Client: The binder covers a mostly helical surface of the Head Tail Connector Protein. The target's sequence is: MIDVSETLLKQFKDKLHILHDDEDDNLKRLLSFSYSVLCEKCGFFDIENNEQGKSLVFERARYEYNDKLEYFDINFLGEISSLLIRLEKERRTETSED

The starting design, a 79-residue minibinder, is: GPKFYTEEEAKEIAREALRVIKELRKDQNWSLRVILIPLEKVGGKVYFNALVAGVNEKDEEFATEYTMEELIQLIKENQ

In silico complex, binder last:
């Protein structure tokens, strides 16, 4: 679980066109949980330095927010696969001498 | 028969299938992960596919979707 920055939260709210602050705690929980799930599936990444991973975290959180979570993995399987492959490549480079 | 599994059963099948796939590809040093894809839920059981994806030491990519039955057959054939 990560602490969701106000910057990350604002980016997510902008994506969803949410203009109020009434749900901010809940939105942070959705983002934090979605990040954890994607790291479990694909491998660890830093959400602040991985736009591909961040995009998927936002999409998963959006699906859950809209009560559509059961469709996320099917609809984004290609993108999830792409993130997984990129992270595996990065991990190999980190464990190997550059 | 029915192709539905509990999440725990599917995880066990996926884990064993991943072990087998890694052994079959050992000569290329593959780094692979498996992702379960829930497609339909009936009661406490789920119809899954599984995505096995990753890369080898030559940066060749692997990404293949399997049914659970295909994974079970793979395990049986490589016992």
């Amino acid at each position: 679980m990560i602490d969701v920055s106000e910057t990350l939260l604002k980016q997510f709210k902008d994506k969803l066109h949410i203009l109020h602050d009434d749900e901010d705690d809940n939105l942070k929980r959705l983002l934090s949980f979605s990040y954890s799930v994607l790291c479990e599936k694909c491998g660890f990444f830093d959400i602040e330095n991985n736009e591909q991973g961040k995009s998927l975290v936002f999409e998963r959180a959006r699906y859950e927010y809209n009560d559509k979570l059961e469709y996320f993995d099917i609809n984004f399987l290609g993108e999830i696969s792409s993130l997984l492959i990129r992270l595996e490549k990065e991990r190999r480079t980190e464990t190997s001498e550059d | 028969g029915p192709k539905f599994y509990t999440e725990e059963e599917a995880k066990e099948i996926a884990r064993e299938a991943l072990r087998v796939i890694k052994e079959l590809r050992k000569d290329q040093n593959w780094s692979l992960r498996v992702i379960l894809i829930p497609l339909e839920k009936v009661g406490g059981k789920v119809y899954f596919n599984a995505l096995v994806a990753g890369v080898n030491e030559k940066d060749e990519e692997f990404a293949t979707e399997y049914t659970m039955e295909e994974l079970i057959q793979l395990i049986k054939e490589n016992q």

What does that surface offer?

Consultant: The target presents nonpolar I74, L77, L84 and I85, bordered by charged E40, K41, E88, K89 and R92. Three binder strands lie across them. The structures are computed, and so is every judgment that a mutation strengthens, weakens or preserves binding; nothing is measured.

Client: Take the binder mutations S31->A/A53->S/F62->W. S31 hydrogen-bonds to the target's E88, A53 rests on L84, and F62 grazes I85. Is binding better afterward, or not?

Consultant: Not. It's predicted to be far worse, and the model cannot place the binder reliably. Losing a hydrogen bond, putting a hydroxyl against leucine or adding a bulkier ring could each contribute.

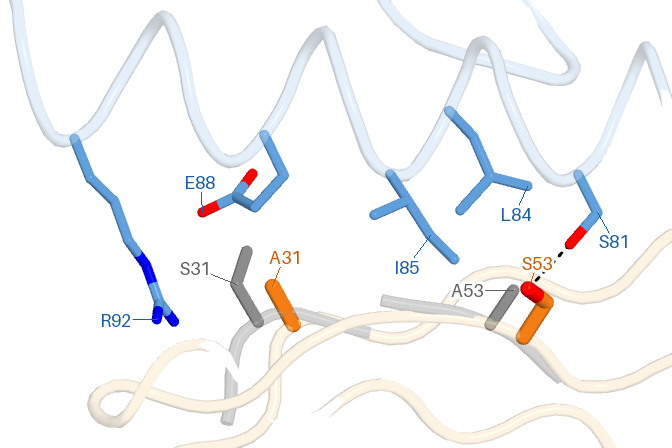
A53->S and S31->A near the target's S81, L84, I85, E88 and R92, with old side chains gray, new ones orange and target residues blue. Here and below, any dashes link polar atoms that lie close in one sampled model; the text counts only contacts that most of the models share.

Client: L51 lies against the target's L77 and S81. L51->T: keep or toss, binding-wise?

Consultant: Toss; predicted binding worsens. Threonine only brushes those residues, probably because it is too short to fill leucine's space. Elsewhere the binder gains some packing but loses S31's hydrogen bond to the target's E88.

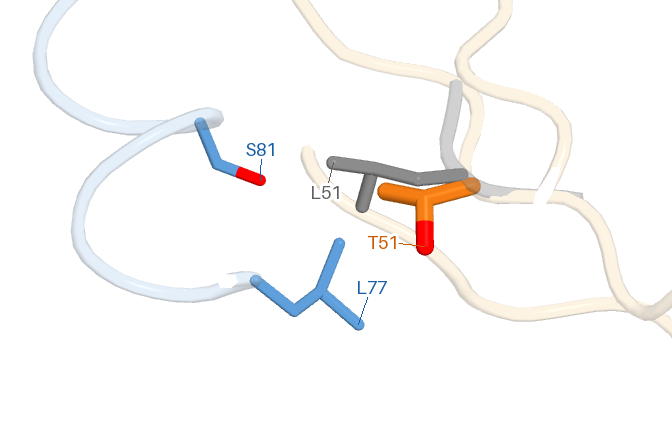
L51->T beside the target's L77 and S81.

Client: E61 touches the target's I85 and K89, forming a salt bridge with the lysine. Does E61->Q do anything to binding at all?

Consultant: Not really, it's neutral in the prediction, so E61 stays. Glutamine holds on to I85 but loses K89, while the binder's S31 switches its hydrogen bond from E88 to R92. The salt bridge seems dispensable.

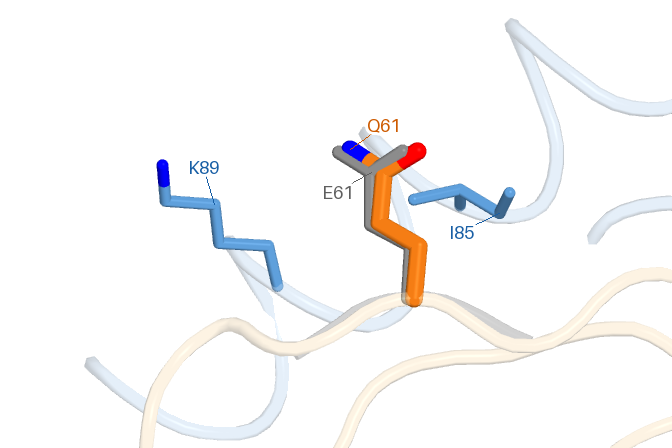
E61->Q with the target's I85 and K89.

Client: I35 sits against the target's K41 and L84. Is binding better after I35->T, or not?

Consultant: Better, yes, as modelled, and this mutant becomes the parent sequence. Threonine stays against K41 and leaves L84. The binder also gains a backbone hydrogen bond from L36 to K41, a salt bridge from K11 to the target's E40, and packing of P38 on D73. A smaller, polar side chain may let the strand settle closer to this charged edge.

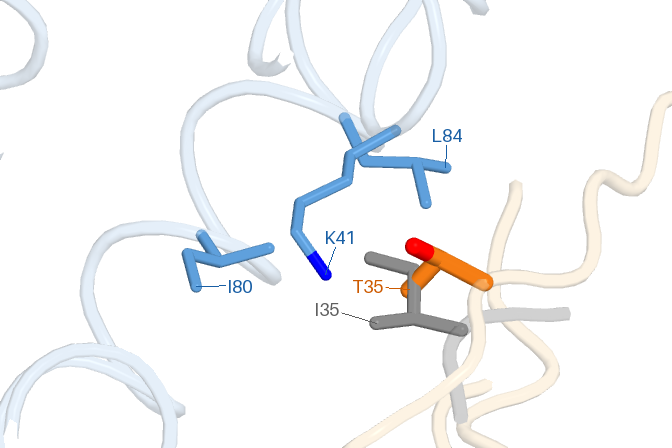
I35->T among the target's K41, I80 and L84.

Client: In this parent, L51 rests on the target's S81. Keep or toss L51->F?

Consultant: Toss; expected binding falls sharply, and no dependable complex emerges. The ring may be too bulky. Since threonine also did worse, the position seems to favor leucine's intermediate size and flexible shape.

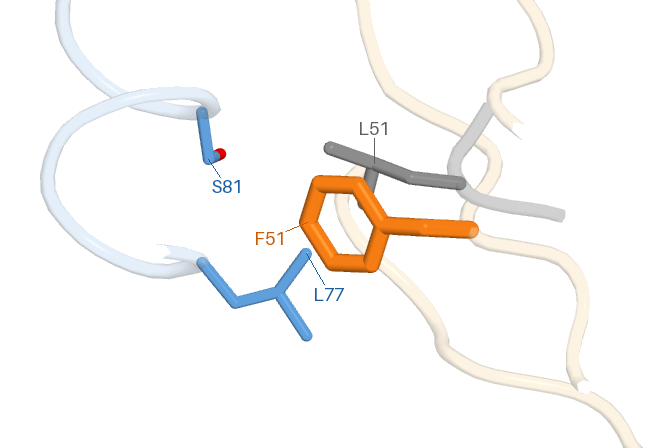
L51->F next to the target's L77 and S81.

Client: F62 only skims the target's I85. Does F62->M do anything to binding?

Consultant: Yes, it's predicted to strengthen it, and M62 joins the parent sequence. Methionine skims I85 just as lightly, so the contacts don't explain the gain.

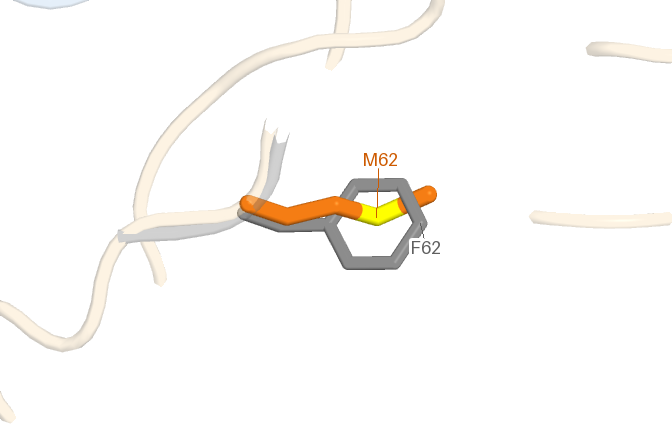
F62->M, with no target residue close enough to draw.

Client: Now Q28->E/Y47->P/D59->G. Q28 is in a helix, Y47 in a loop and D59 in the third strand, and none steadily touches the target in this parent. Is binding better, or not?

Consultant: Better, the prediction says, so all three carry forward. The new residues make no steady contact either. However, the binder's T35 now hydrogen-bonds to the target's K41, S31 trades E88 for R92, and L39 leaves I74. The effect may come through the binder's own shape, and no single mutation can be credited.

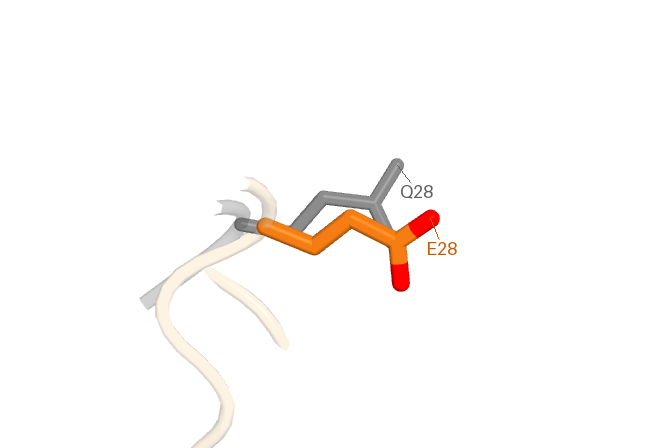
Q28->E, with no target residue near enough to appear.

Client: E57, in a loop, has only a glancing contact with the target's R92. E57->K: keep or toss?

Consultant: Either. Predicted binding is about the same, and the parent keeps E57. Lysine stays at the fringe of R92, while the binder's N29 gains a hydrogen bond to that arginine. Charge here apparently matters little.

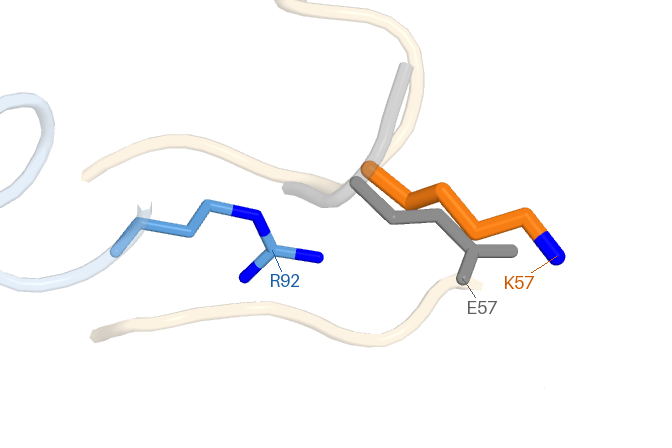
E57->K near the target's R92.

Client: R33 hydrogen-bonds to the target's backbone at E40 and K41 and lies against C42 and L84, close to the like-charged R91. Does R33->I do anything to binding?

Consultant: Yes, it weakens it greatly in the prediction, leaving the binder's placement uncertain. Isoleucine removes the possible repulsion, but it has neither arginine's reach nor its hydrogen-bond donors. Those backbone bonds are likely an anchor.

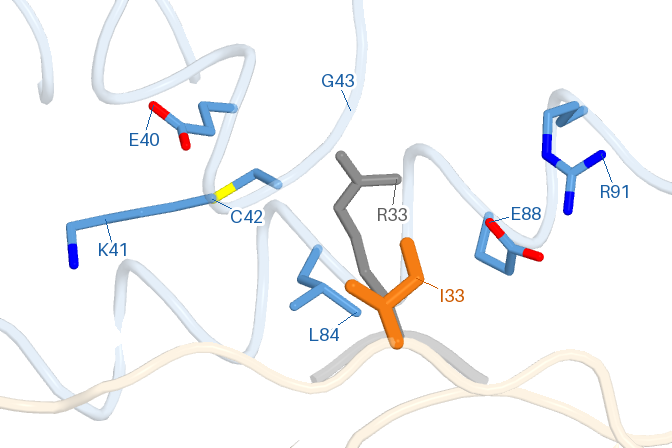
R33->I amid the target's E40, K41, C42, G43, L84, E88 and R91.

Client: Back to E57, at the edge of the target's R92. Is binding better after E57->L?

Consultant: Not better; essentially unchanged as computed, so the parent stands. Leucine does settle against R92, but the binder's S31 and V55 lose their contacts with it, and S31 returns to E88. The gains and losses may cancel.

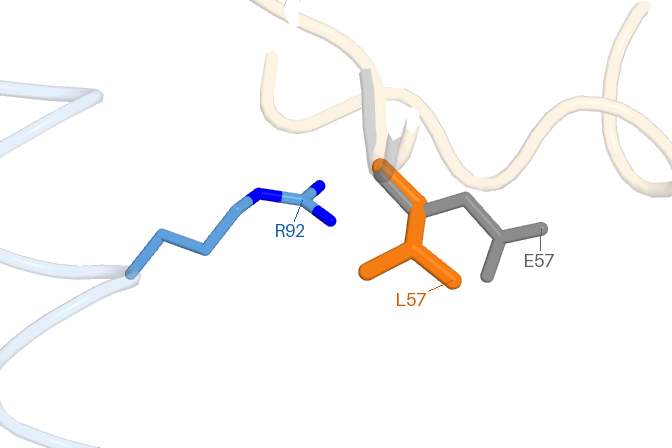
E57->L alongside the target's R92.

Client: T35 touches and hydrogen-bonds to the target's K41, A53 rests on L84, and E57 grazes R92. Keep or toss T35->I/A53->F/E57->D?

Consultant: Toss; modelled binding is much worse, with no trustworthy arrangement of the pair. Isoleucine undoes an earlier gain, and phenylalanine could crowd L84, though this mutant cannot separate the three effects.

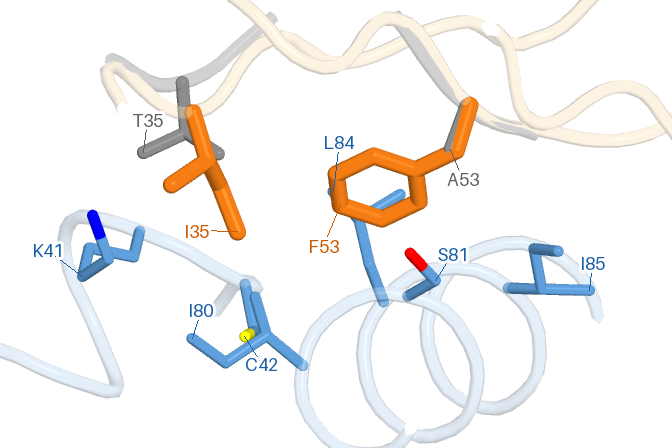
T35->I and A53->F laid onto the parent's pose, with the target's K41, C42, I80, S81, L84 and I85.

Client: What about E57->R, replacing that same light touch on the target's R92? Does it do anything to binding?

Consultant: Not really, it's predicted to be neutral, and E57 remains. Arginine hydrogen-bonds to the backbone of the target's D98 but brings positive charge near R92, to which the binder's N29 gains a hydrogen bond. This loop position seems peripheral enough to accept very different side chains.

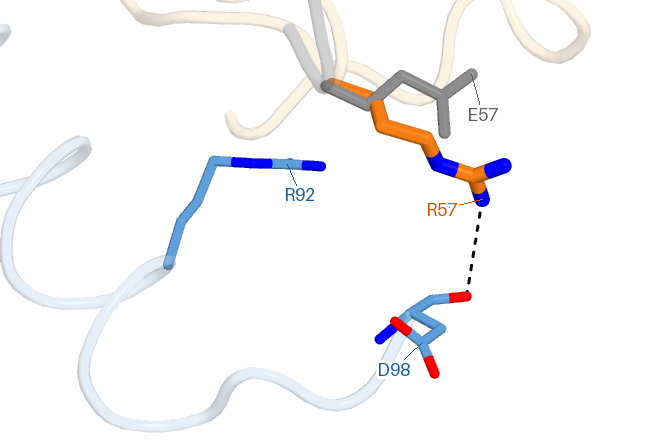
E57->R with the target's R92 and D98.

Client: I37 lies across the target's D73 and L77. Is binding better after I37->D, or not?

Consultant: Not. It's expected to be far worse, and the model finds no convincing fit. Aspartate would put a negative charge beside D73 and remove nonpolar cover from L77, both plausible costs.

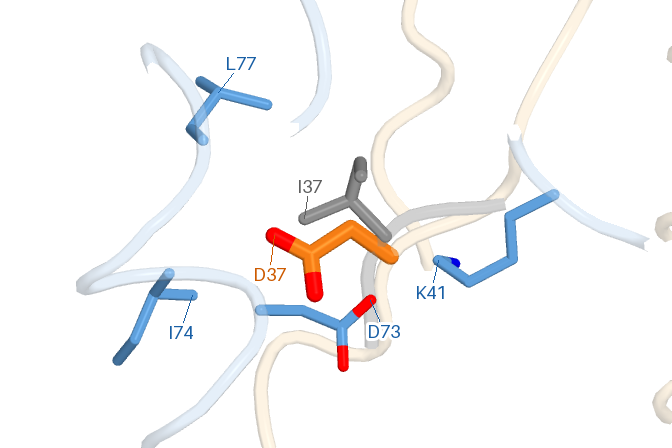
I37->D laid onto the parent's pose, near the target's K41, D73, I74 and L77.

Client: N29's backbone hydrogen-bonds to the target's R92, R33 bonds to the backbone of E40 and K41, and L51 touches L77 and S81. N29->V/R33->M/L51->T: keep or toss?

Consultant: Toss; predicted binding drops steeply, and the complex is too uncertain to read contacts from. Methionine is long but cannot replace arginine's hydrogen bonds, and L51->T already did worse alone. Valine's share is unknown.

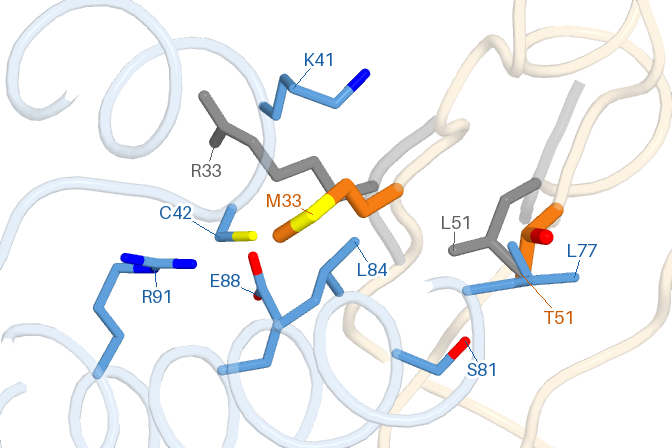
R33->M and L51->T laid onto the parent's pose, with the target's K41, C42, L77, S81, L84, E88 and R91.

Client: A53 presses its methyl group against the target's L84. Does A53->G do anything to binding at all?

Consultant: Yes, it weakens computed binding severely, with no reliable placement left. Glycine removes that contact and may also loosen the strand. The mutants carrying serine or phenylalanine here fit a need for something small and nonpolar, though both had other mutations.

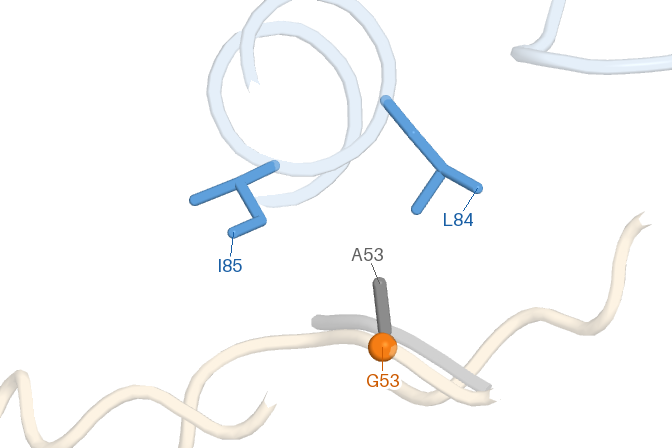
A53->G laid onto the parent's pose, beside the target's L84 and I85.

Client: V55 nestles against the target's E88, K89 and R92. Is binding better after V55->F?

Consultant: No, it's far worse by prediction. Phenylalanine touches the same three residues, but the binder loses T35's hydrogen bond to K41 and I37's contact with D73. The larger ring may shift the sheet enough to disturb its other end.

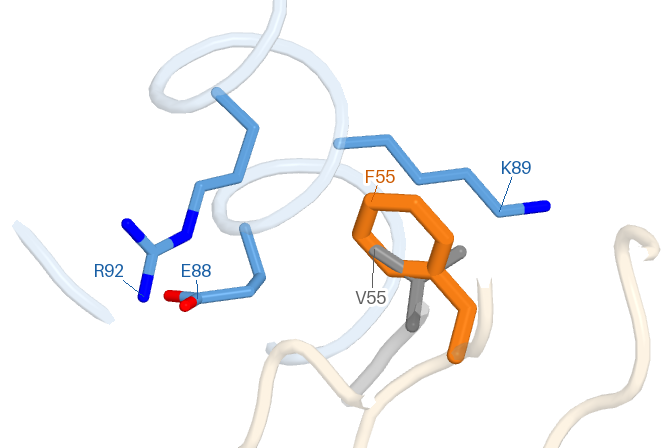
V55->F against the target's E88, K89 and R92.

Client: Which design comes out best overall?

Consultant: The one carrying Q28->E/I35->T/Y47->P/D59->G/F62->M. It is predicted to bind far better than the start, with a confidently modelled interface. Its sequence is: GPKFYTEEEAKEIAREALRVIKELRKDENWSLRVTLIPLEKVGGKVPFNALVAGVNEKGEEMATEYTMEELIQLIKENQ

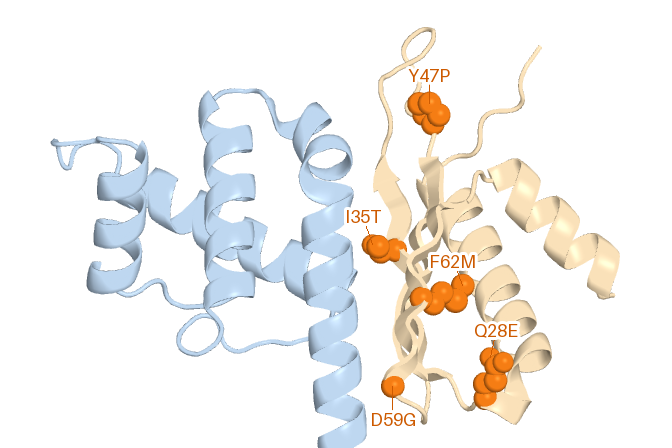
The final complex, with the target pale blue, the binder pale orange and side chains that differ from the start as orange spheres.

Client: So what does this target want from a binder?

Consultant: The predictions favor arginine at binder position 33, reaching the target's backbone at E40 and K41, and a small polar threonine at 35 beside K41. They favor closely sized nonpolar side chains along the target's helices: isoleucine at 37 on D73 and L77, leucine at 51 on L77 and S81, alanine at 53 on L84, and valine at 55 against E88, K89 and R92. Methionine is preferred to phenylalanine at 62, for unclear reasons, while position 57 and the salt bridge at 61 are forgiving. The predictions argue against aromatic bulk at 51 or 55, shrinking 51 or 53, negative charge at 37, and giving up R33's hydrogen bonds.